Researcher: The target is the antirestriction protein ArdA from Megamonas. The site in question is a short strand with the helices and loops around it.

Target sequence: MKDLYVRVYLTNMRKYNEGQLIGGWVDVSTDTDWSKELKNFCRIGIGKDDTFGEEYFISDYETNINYLNISEYTTISELENIAEFLEFVNQNYLQDIANELIEAIGDMDIDRLTELLENEKYIYIADAGDDEKLGEYIIENNELYSSLSDDIKRYLDREAIGRDYCINNGGIYQSGNYIELLG

Starting minibinder, 67 residues: MSKRRVYLLTESQEVESEEKEKKVKAFLEEIAEKYRAKGYIAKIRRYIDKKGKANLKLSVYKIEEEE

Folding the sequences together gives this model.
Amino acid sequence: MKDLYVRVYLTNMRKYNEGQLIGGWVDVSTDTDWSKELKNFCRIGIGKDDTFGEEYFISDYETNINYLNISEYTTISELENIAEFLEFVNQNYLQDIANELIEAIGDMDIDRLTELLENEKYIYIADAGDDEKLGEYIIENNELYSSLSDDIKRYLDREAIGRDYCINNGGIYQSGNYIELLG
Amino acid sequence: MSKRRVYLLTESQEVESEEKEKKVKAFLEEIAEKYRAKGYIAKIRRYIDKKGKANLKLSVYKIEEEE
Repeated sequence: MKDLYVRVYLTNMRKYNEGQLIGGWVDVSTDTDWSKELKNFCRIGIGKDDTFGEEYFISDYETNINYLNISEYTTISELENIAEFLEFVNQNYLQDIANELIEAIGDMDIDRLTELLENEKYIYIADAGDDEKLGEYIIENNELYSSLSDDIKRYLDREAIGRDYCINNGGIYQSGNYIELLG
Repeated sequence: MSKRRVYLLTESQEVESEEKEKKVKAFLEEIAEKYRAKGYIAKIRRYIDKKGKANLKLSVYKIEEEE
């Protein structure tokens, strides 16, 4: 999985109201200098005590994250929180897991996602997208089953094993994977 | 260059007492050490399940480069 990313298009509100589309794409990252970008595109922060939101809005965004909700009025503080989340996920190689948890929850809840990811409060099994595949994974990888002879394992009902595991643990099949939230 | 976690094994066991938790932790740690010797990352985490019961979870994975 590639790094999670978010880019926003900062649009100069005053120029837009004058019929001009002036702005630029900005990466949402912990390295982004928002004061510089706003000065460059929107002339914000030149004077003292200038208000941030009066001269810009977000007119577009790009991301590979499902359920991310960025609006015209999303604040820089909210973008900074998103940037910290992206850095955490990407530095820890959690991109696949993060996307699966976001899809399973149906919401981009940074605090909850960070807690789940940091404390590993999830089960993720790749390519276990149905009862039979999950059962095969369990037989191959669960120490109780792996100690059995191949002759015995051959007769195990993979679909029943996977079904029982999925139901008993409250898991779901999603994007060809098995997902379970533990928190 | 893209990197990702590839999970090999995930196992969770309920631990309803200090005595059982000690035994389960020792068992999971023995398994974790076998996989660490093979170059995997292995972690044991404690969590409280939906019924309010404590569990120990073993996760074994490696970091792979794609391409």

Modeller: All structures and outcomes here come from computation, not experiment. Each step is compared with the parent, the best design so far. The starting design has no reliable placement on the target, so its contacts cannot be assigned.

Researcher: If the binder carries I to R at position 63, in its third strand, does binding get stronger?

Modeller: No, it is predicted to weaken. The placement stays uncertain, so contacts offer no explanation.

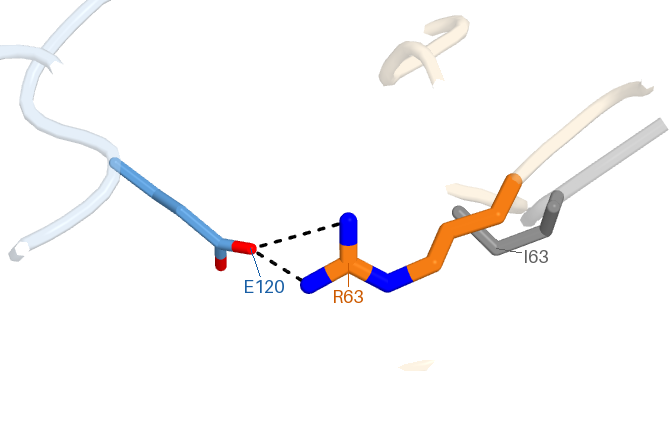
I to R at position 63 near target E120, with the parent overlaid on the new pose, the old side chain gray, the new orange and target residues blue. These views use one predicted model apiece and draw its polar contacts as dashes; the text goes by what most predictions agree on, which may be fewer bonds.

Researcher: Do S to W at position 2 and R to V at position 5, both in the first strand, give the target a stronger partner?

Modeller: No, a weaker one in the prediction. The pose remains unsettled, and neither edit can be blamed alone.

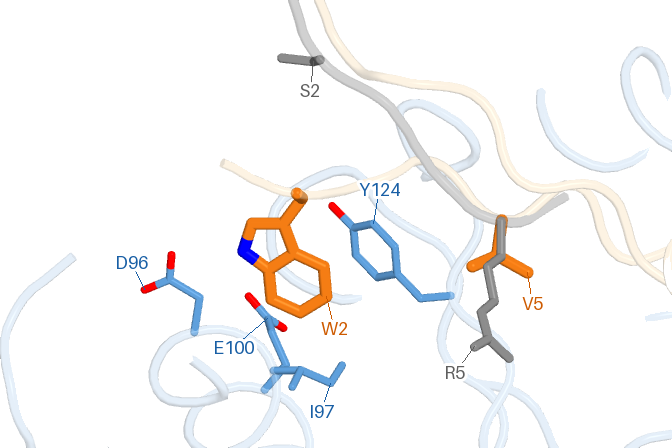
S to W at position 2 and R to V at position 5, parent overlaid, with target D96, I97, E100 and Y124.

Researcher: What's the binding outcome of R to Y at position 5?

Modeller: A predicted reduction, again without a dependable pose to interpret.

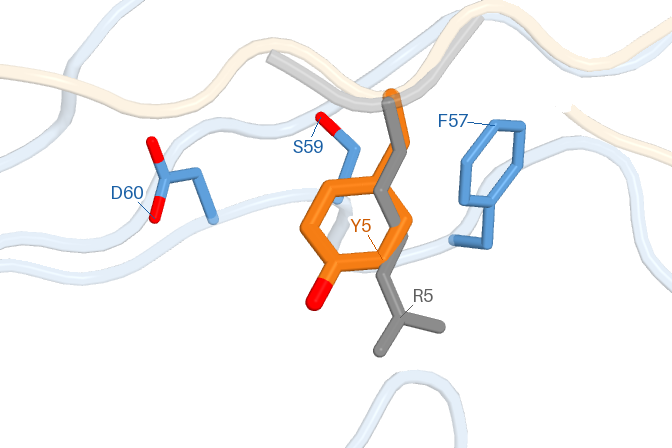
R to Y at position 5, parent overlaid, with target F57, S59 and D60.

Researcher: True or false: Y to P at position 61, in the third strand, weakens binding.

Modeller: True, as modelled. Proline lacks the backbone NH used in strand pairing and may disturb the fold, though the placement is still unresolved.

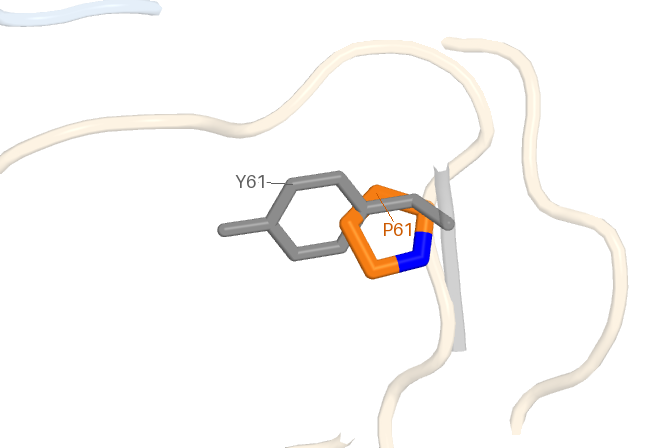
Y to P at position 61, parent overlaid, with no target residue close enough to draw.

Researcher: With E to P at position 66, further along that strand, does binding strengthen?

Modeller: No, it is expected to stay about the same. No clear pose emerges, and the parent stays.

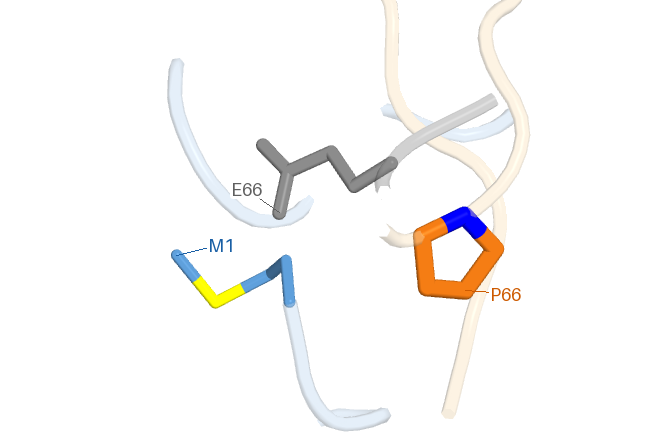
E to P at position 66, with target M1.

Researcher: Does Y to L at position 35, in the binder's helix, make a stronger partner?

Modeller: No, a weaker one by prediction, with no trustworthy contacts to say why.

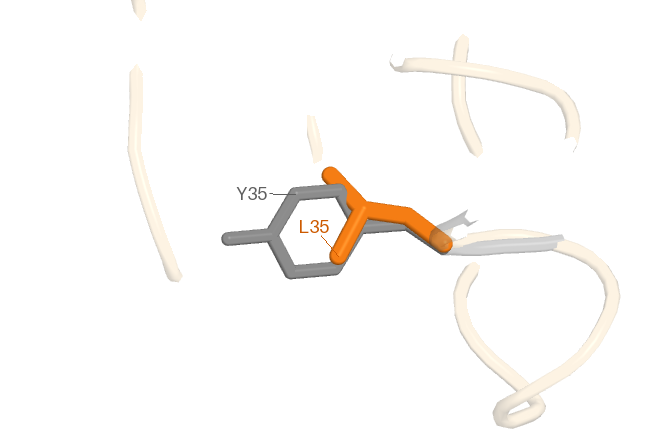
Y to L at position 35, parent overlaid, with no target residue in range.

Researcher: What comes of R to S at position 5 with L to V at position 8, both in the first strand?

Modeller: A reduction in computed binding. The placement is still uncertain, and the two effects cannot be separated.

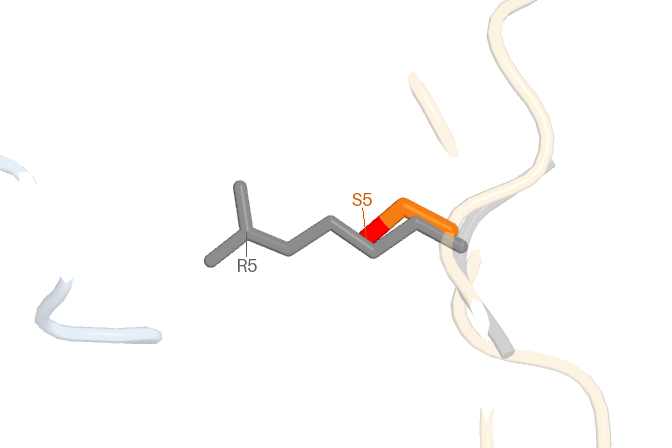
R to S at position 5, parent overlaid, with no target residue nearby.

Researcher: True or false: L to I at position 8 makes a weaker binder.

Modeller: False; predicted binding barely shifts. This conservative swap leaves the pose unresolved and is not kept.

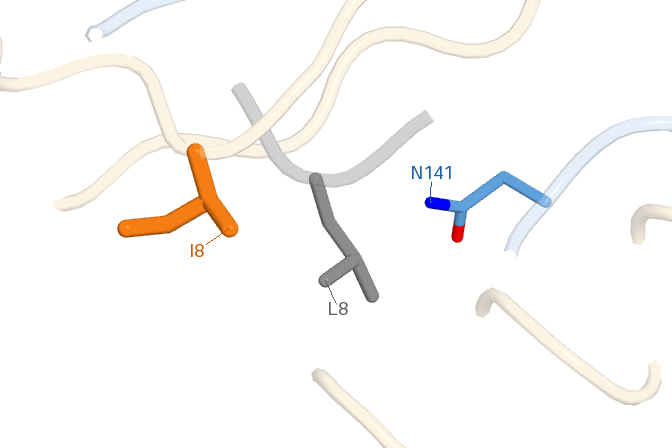
L to I at position 8, with target N141.

Researcher: If the first strand carries S to A at position 12, does binding get stronger?

Modeller: Yes, far stronger in the prediction, and this becomes the parent. The binder now has a defined pose, with A12 just grazing target I123 and Y165. Removing a hydroxyl may suit these largely nonpolar neighbours, although such light contact hardly explains so large a gain.

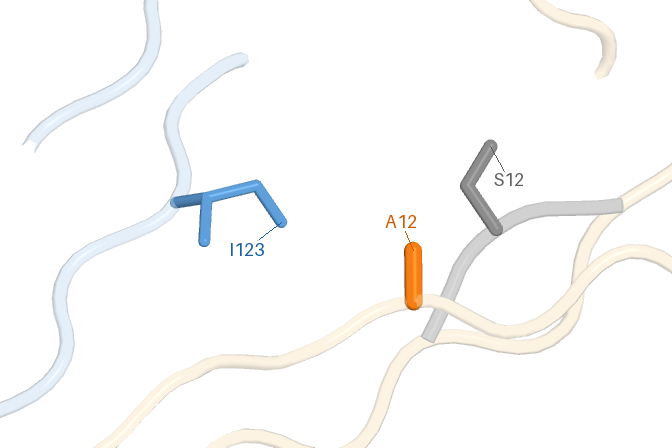
S to A at position 12, with target I123.

Researcher: Binder L9, in the same strand, rests against target Y137. Does L to F at position 9 give a stronger partner than the parent?

Modeller: No, a weaker one, as computed. F9 reaches target I125 as well as Y137, and binder R5 gains a salt bridge to target E120. However, binder T10 and Q13 lose hydrogen bonds to the backbone of target Y122 and N141, respectively, and Q13 leaves target N142. In this parent, fitting the ring may displace its neighbours.

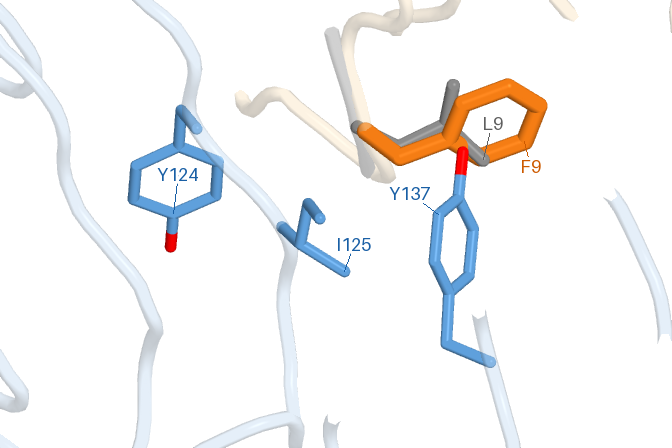
L to F at position 9, with target Y124, I125 and Y137.

Researcher: Binder K3, early in that strand, lies against target Y93, and its backbone hydrogen-bonds to target Q95. What's the outcome of K to T at position 3?

Modeller: A large predicted reduction. T3 keeps those contacts, while binder S2 picks up target K2 and binder K20 loses its salt bridge to target E143. Losing positive charge against an acidic target may matter, but the local contacts don't explain the drop.

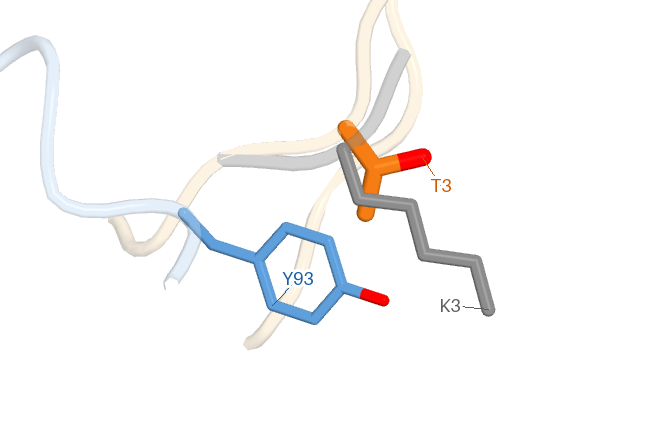
K to T at position 3, with target Y93.

Researcher: Binder E11, also in the first strand, hydrogen-bonds to target Y137 and touches both it and N141. True or false: E to L at position 11 weakens binding.

Modeller: False, predicted binding strengthens, and the edit is carried forward. L11 sits against target I125 and N141. Binder L9 also reaches I125, binder Y7 gains a hydrogen bond to target E120, and binder Q13 trades its bond to the target N141 backbone for one to N142. A nonpolar side chain probably suits the I125 surface better than a carboxylate does.

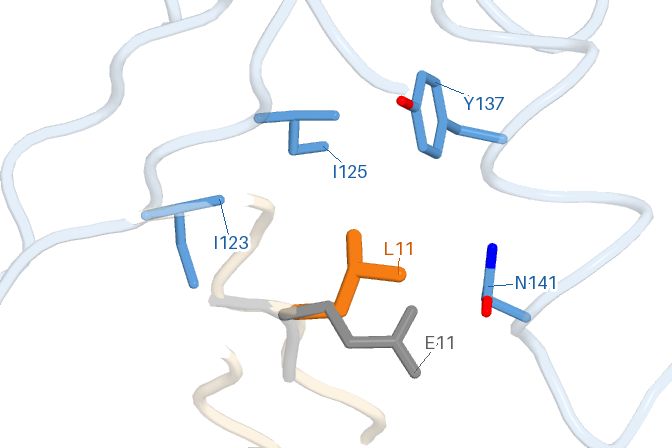
E to L at position 11, with target I123, I125, Y137 and N141.

Researcher: Binder L9 now contacts target I125 and Y137, while K23 in the binder's helix only brushes target E143. With L to F at position 9 and K to R at position 23, does binding get stronger?

Modeller: Yes, it is predicted to, and both edits enter the parent. F9 adds target N141, and R23 lies along E143 and forms a salt bridge with it. Binder K20 loses its own bridge there, and binder R5 and Y7 lose hydrogen bonds to target N92 and E120, respectively. Since F9 alone is unfavourable in the earlier parent, arginine's reach may supply the gain, or binder L11 may now accommodate the ring. No variant separates these possibilities.

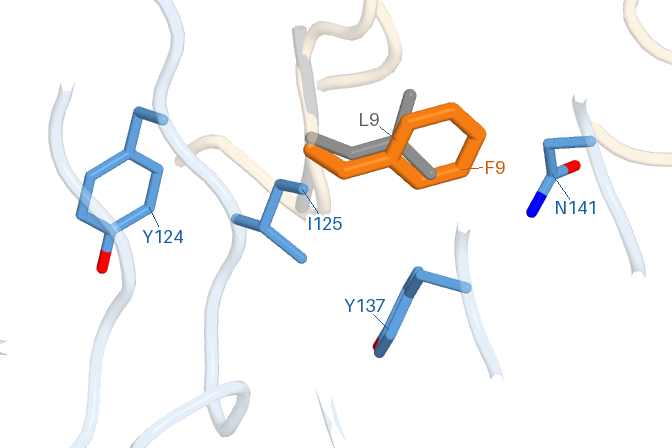
L to F at position 9, with target Y124, I125, Y137 and N141.

Researcher: Binder R5 pairs backbones with target Y93, leans on Y93 and L94, and forms a salt bridge with E120. Does R to Q at position 5 make a stronger partner?

Modeller: No, a far weaker one in the model. Q5 keeps the Y93 contacts and hydrogen-bonds to the target N92 backbone, but loses L94 and the salt bridge. Arginine's length and charge probably both count, consistent with the setbacks in earlier designs carrying valine, tyrosine or serine here.

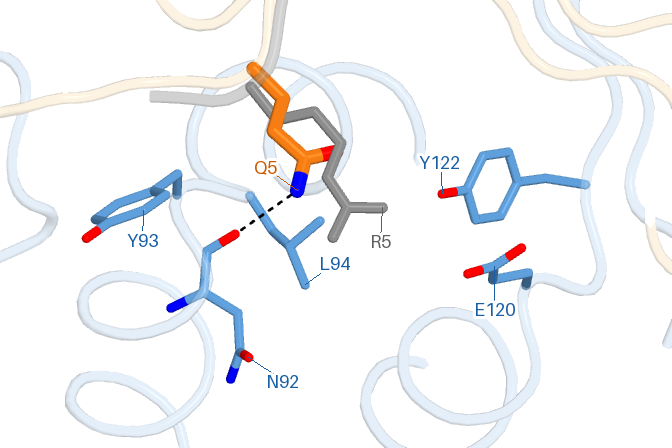
R to Q at position 5, with target N92, Y93, L94, E120 and Y122.

Researcher: Binder L11 now rests on target N141, while E16, in a binder loop, has no lasting target contact. What's the outcome of L to F at position 11 with E to D at position 16?

Modeller: A predicted improvement, and both are kept. F11 nestles among target I125, Y137, I138, N142 and Y165, while D16 still makes no stable contact. Binder T10 gains packing against target Y122, and binder E66 bonds to the target M1 backbone, though binder F9 and I31 let go of target N141. The ring filling a largely hydrophobic pocket is a plausible reason, but neither edit is tested alone.

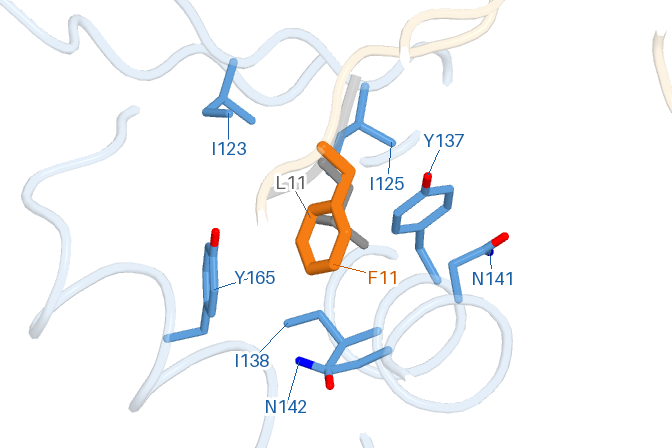
L to F at position 11, with target I123, I125, Y137, I138, N141, N142 and Y165.

Researcher: Binder L8 pairs backbones with target A126, and K57, in the binder's third strand, hydrogen-bonds to the backbone of target E120 and Y122. True or false: L to F at position 8 with K to M at position 57 weakens binding.

Modeller: True, modelled binding becomes far weaker. F8 keeps the pairing, but M57 only skims target E120, Y122, I123 and L182. Binder T10 loses its bond to the Y122 backbone, while binder Q13 gains contact with target E143. The lost hydrogen bonds probably contribute, though this step alone cannot divide the blame.

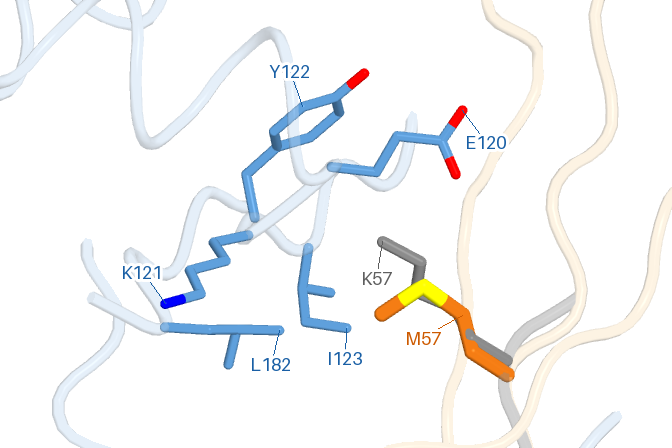
K to M at position 57, with target E120, K121, Y122, I123 and L182.

Researcher: If the binder carries only K to M at position 57, replacing that same hydrogen-bonding lysine, does binding get stronger?

Modeller: No, it is expected to weaken. M57 makes the same glancing contacts, and binder F11 loses target I138. Methionine's side chain cannot donate hydrogen bonds to backbone carbonyls, which likely explains the cost. The larger drop with both edits suggests F8 adds a penalty of its own.

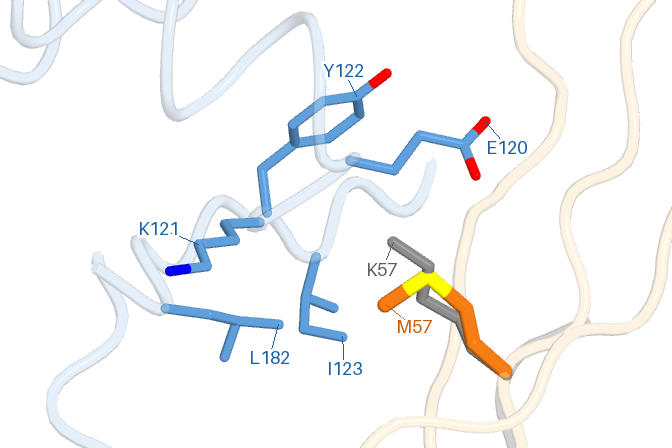
K to M at position 57, beside target E120, K121, Y122, I123 and L182.

Researcher: Which design is best overall?

Modeller: The current parent, which differs from the start by F9, F11, A12, D16 and R23. It has a confidently modelled interface and is predicted to bind far better.

Its sequence: MSKRRVYLFTFAQEVDSEEKEKRVKAFLEEIAEKYRAKGYIAKIRRYIDKKGKANLKLSVYKIEEEE

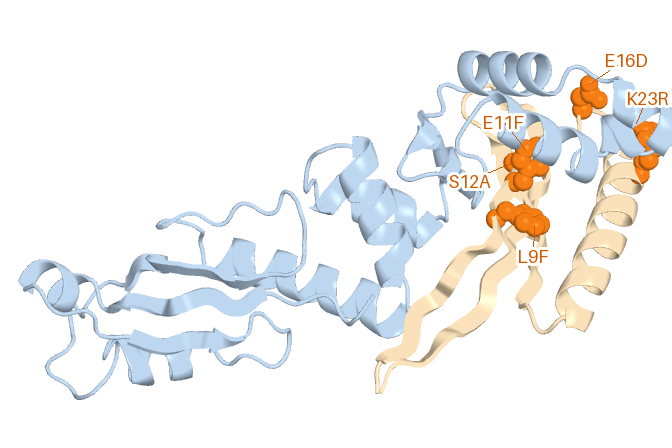
The whole final complex, with the target pale blue, the binder pale orange and side chains that differ from the start as orange spheres.

Researcher: What does this target want from a binder?

Modeller: The predictions favor a strand whose backbone pairs with the target, here through binder R5, L8 and T10 to target Y93, A126 and Y124. Along it they favor small, nonpolar A12 and a hydrophobic side chain at position 11. In the best design, aromatic F9 and F11 cover target I125 and Y137, while binder Y7 lies against target I97, Y122 and Y124.

Around that core, they favor long, positively charged side chains: binder K3 and R5 by target Y93, and binder K57 donating hydrogen bonds to the target backbone. Binder R4, R23 and R45 form salt bridges with target D96, E143 and E120, respectively, though their individual worth is untested.

The predictions argue against neutral replacements at binder positions 3, 5 and 57, proline at 61, and probably extra bulk at 8. They also caution against added packing that costs hydrogen bonds to the target's backbone, so a larger side chain is best judged together with its neighbours.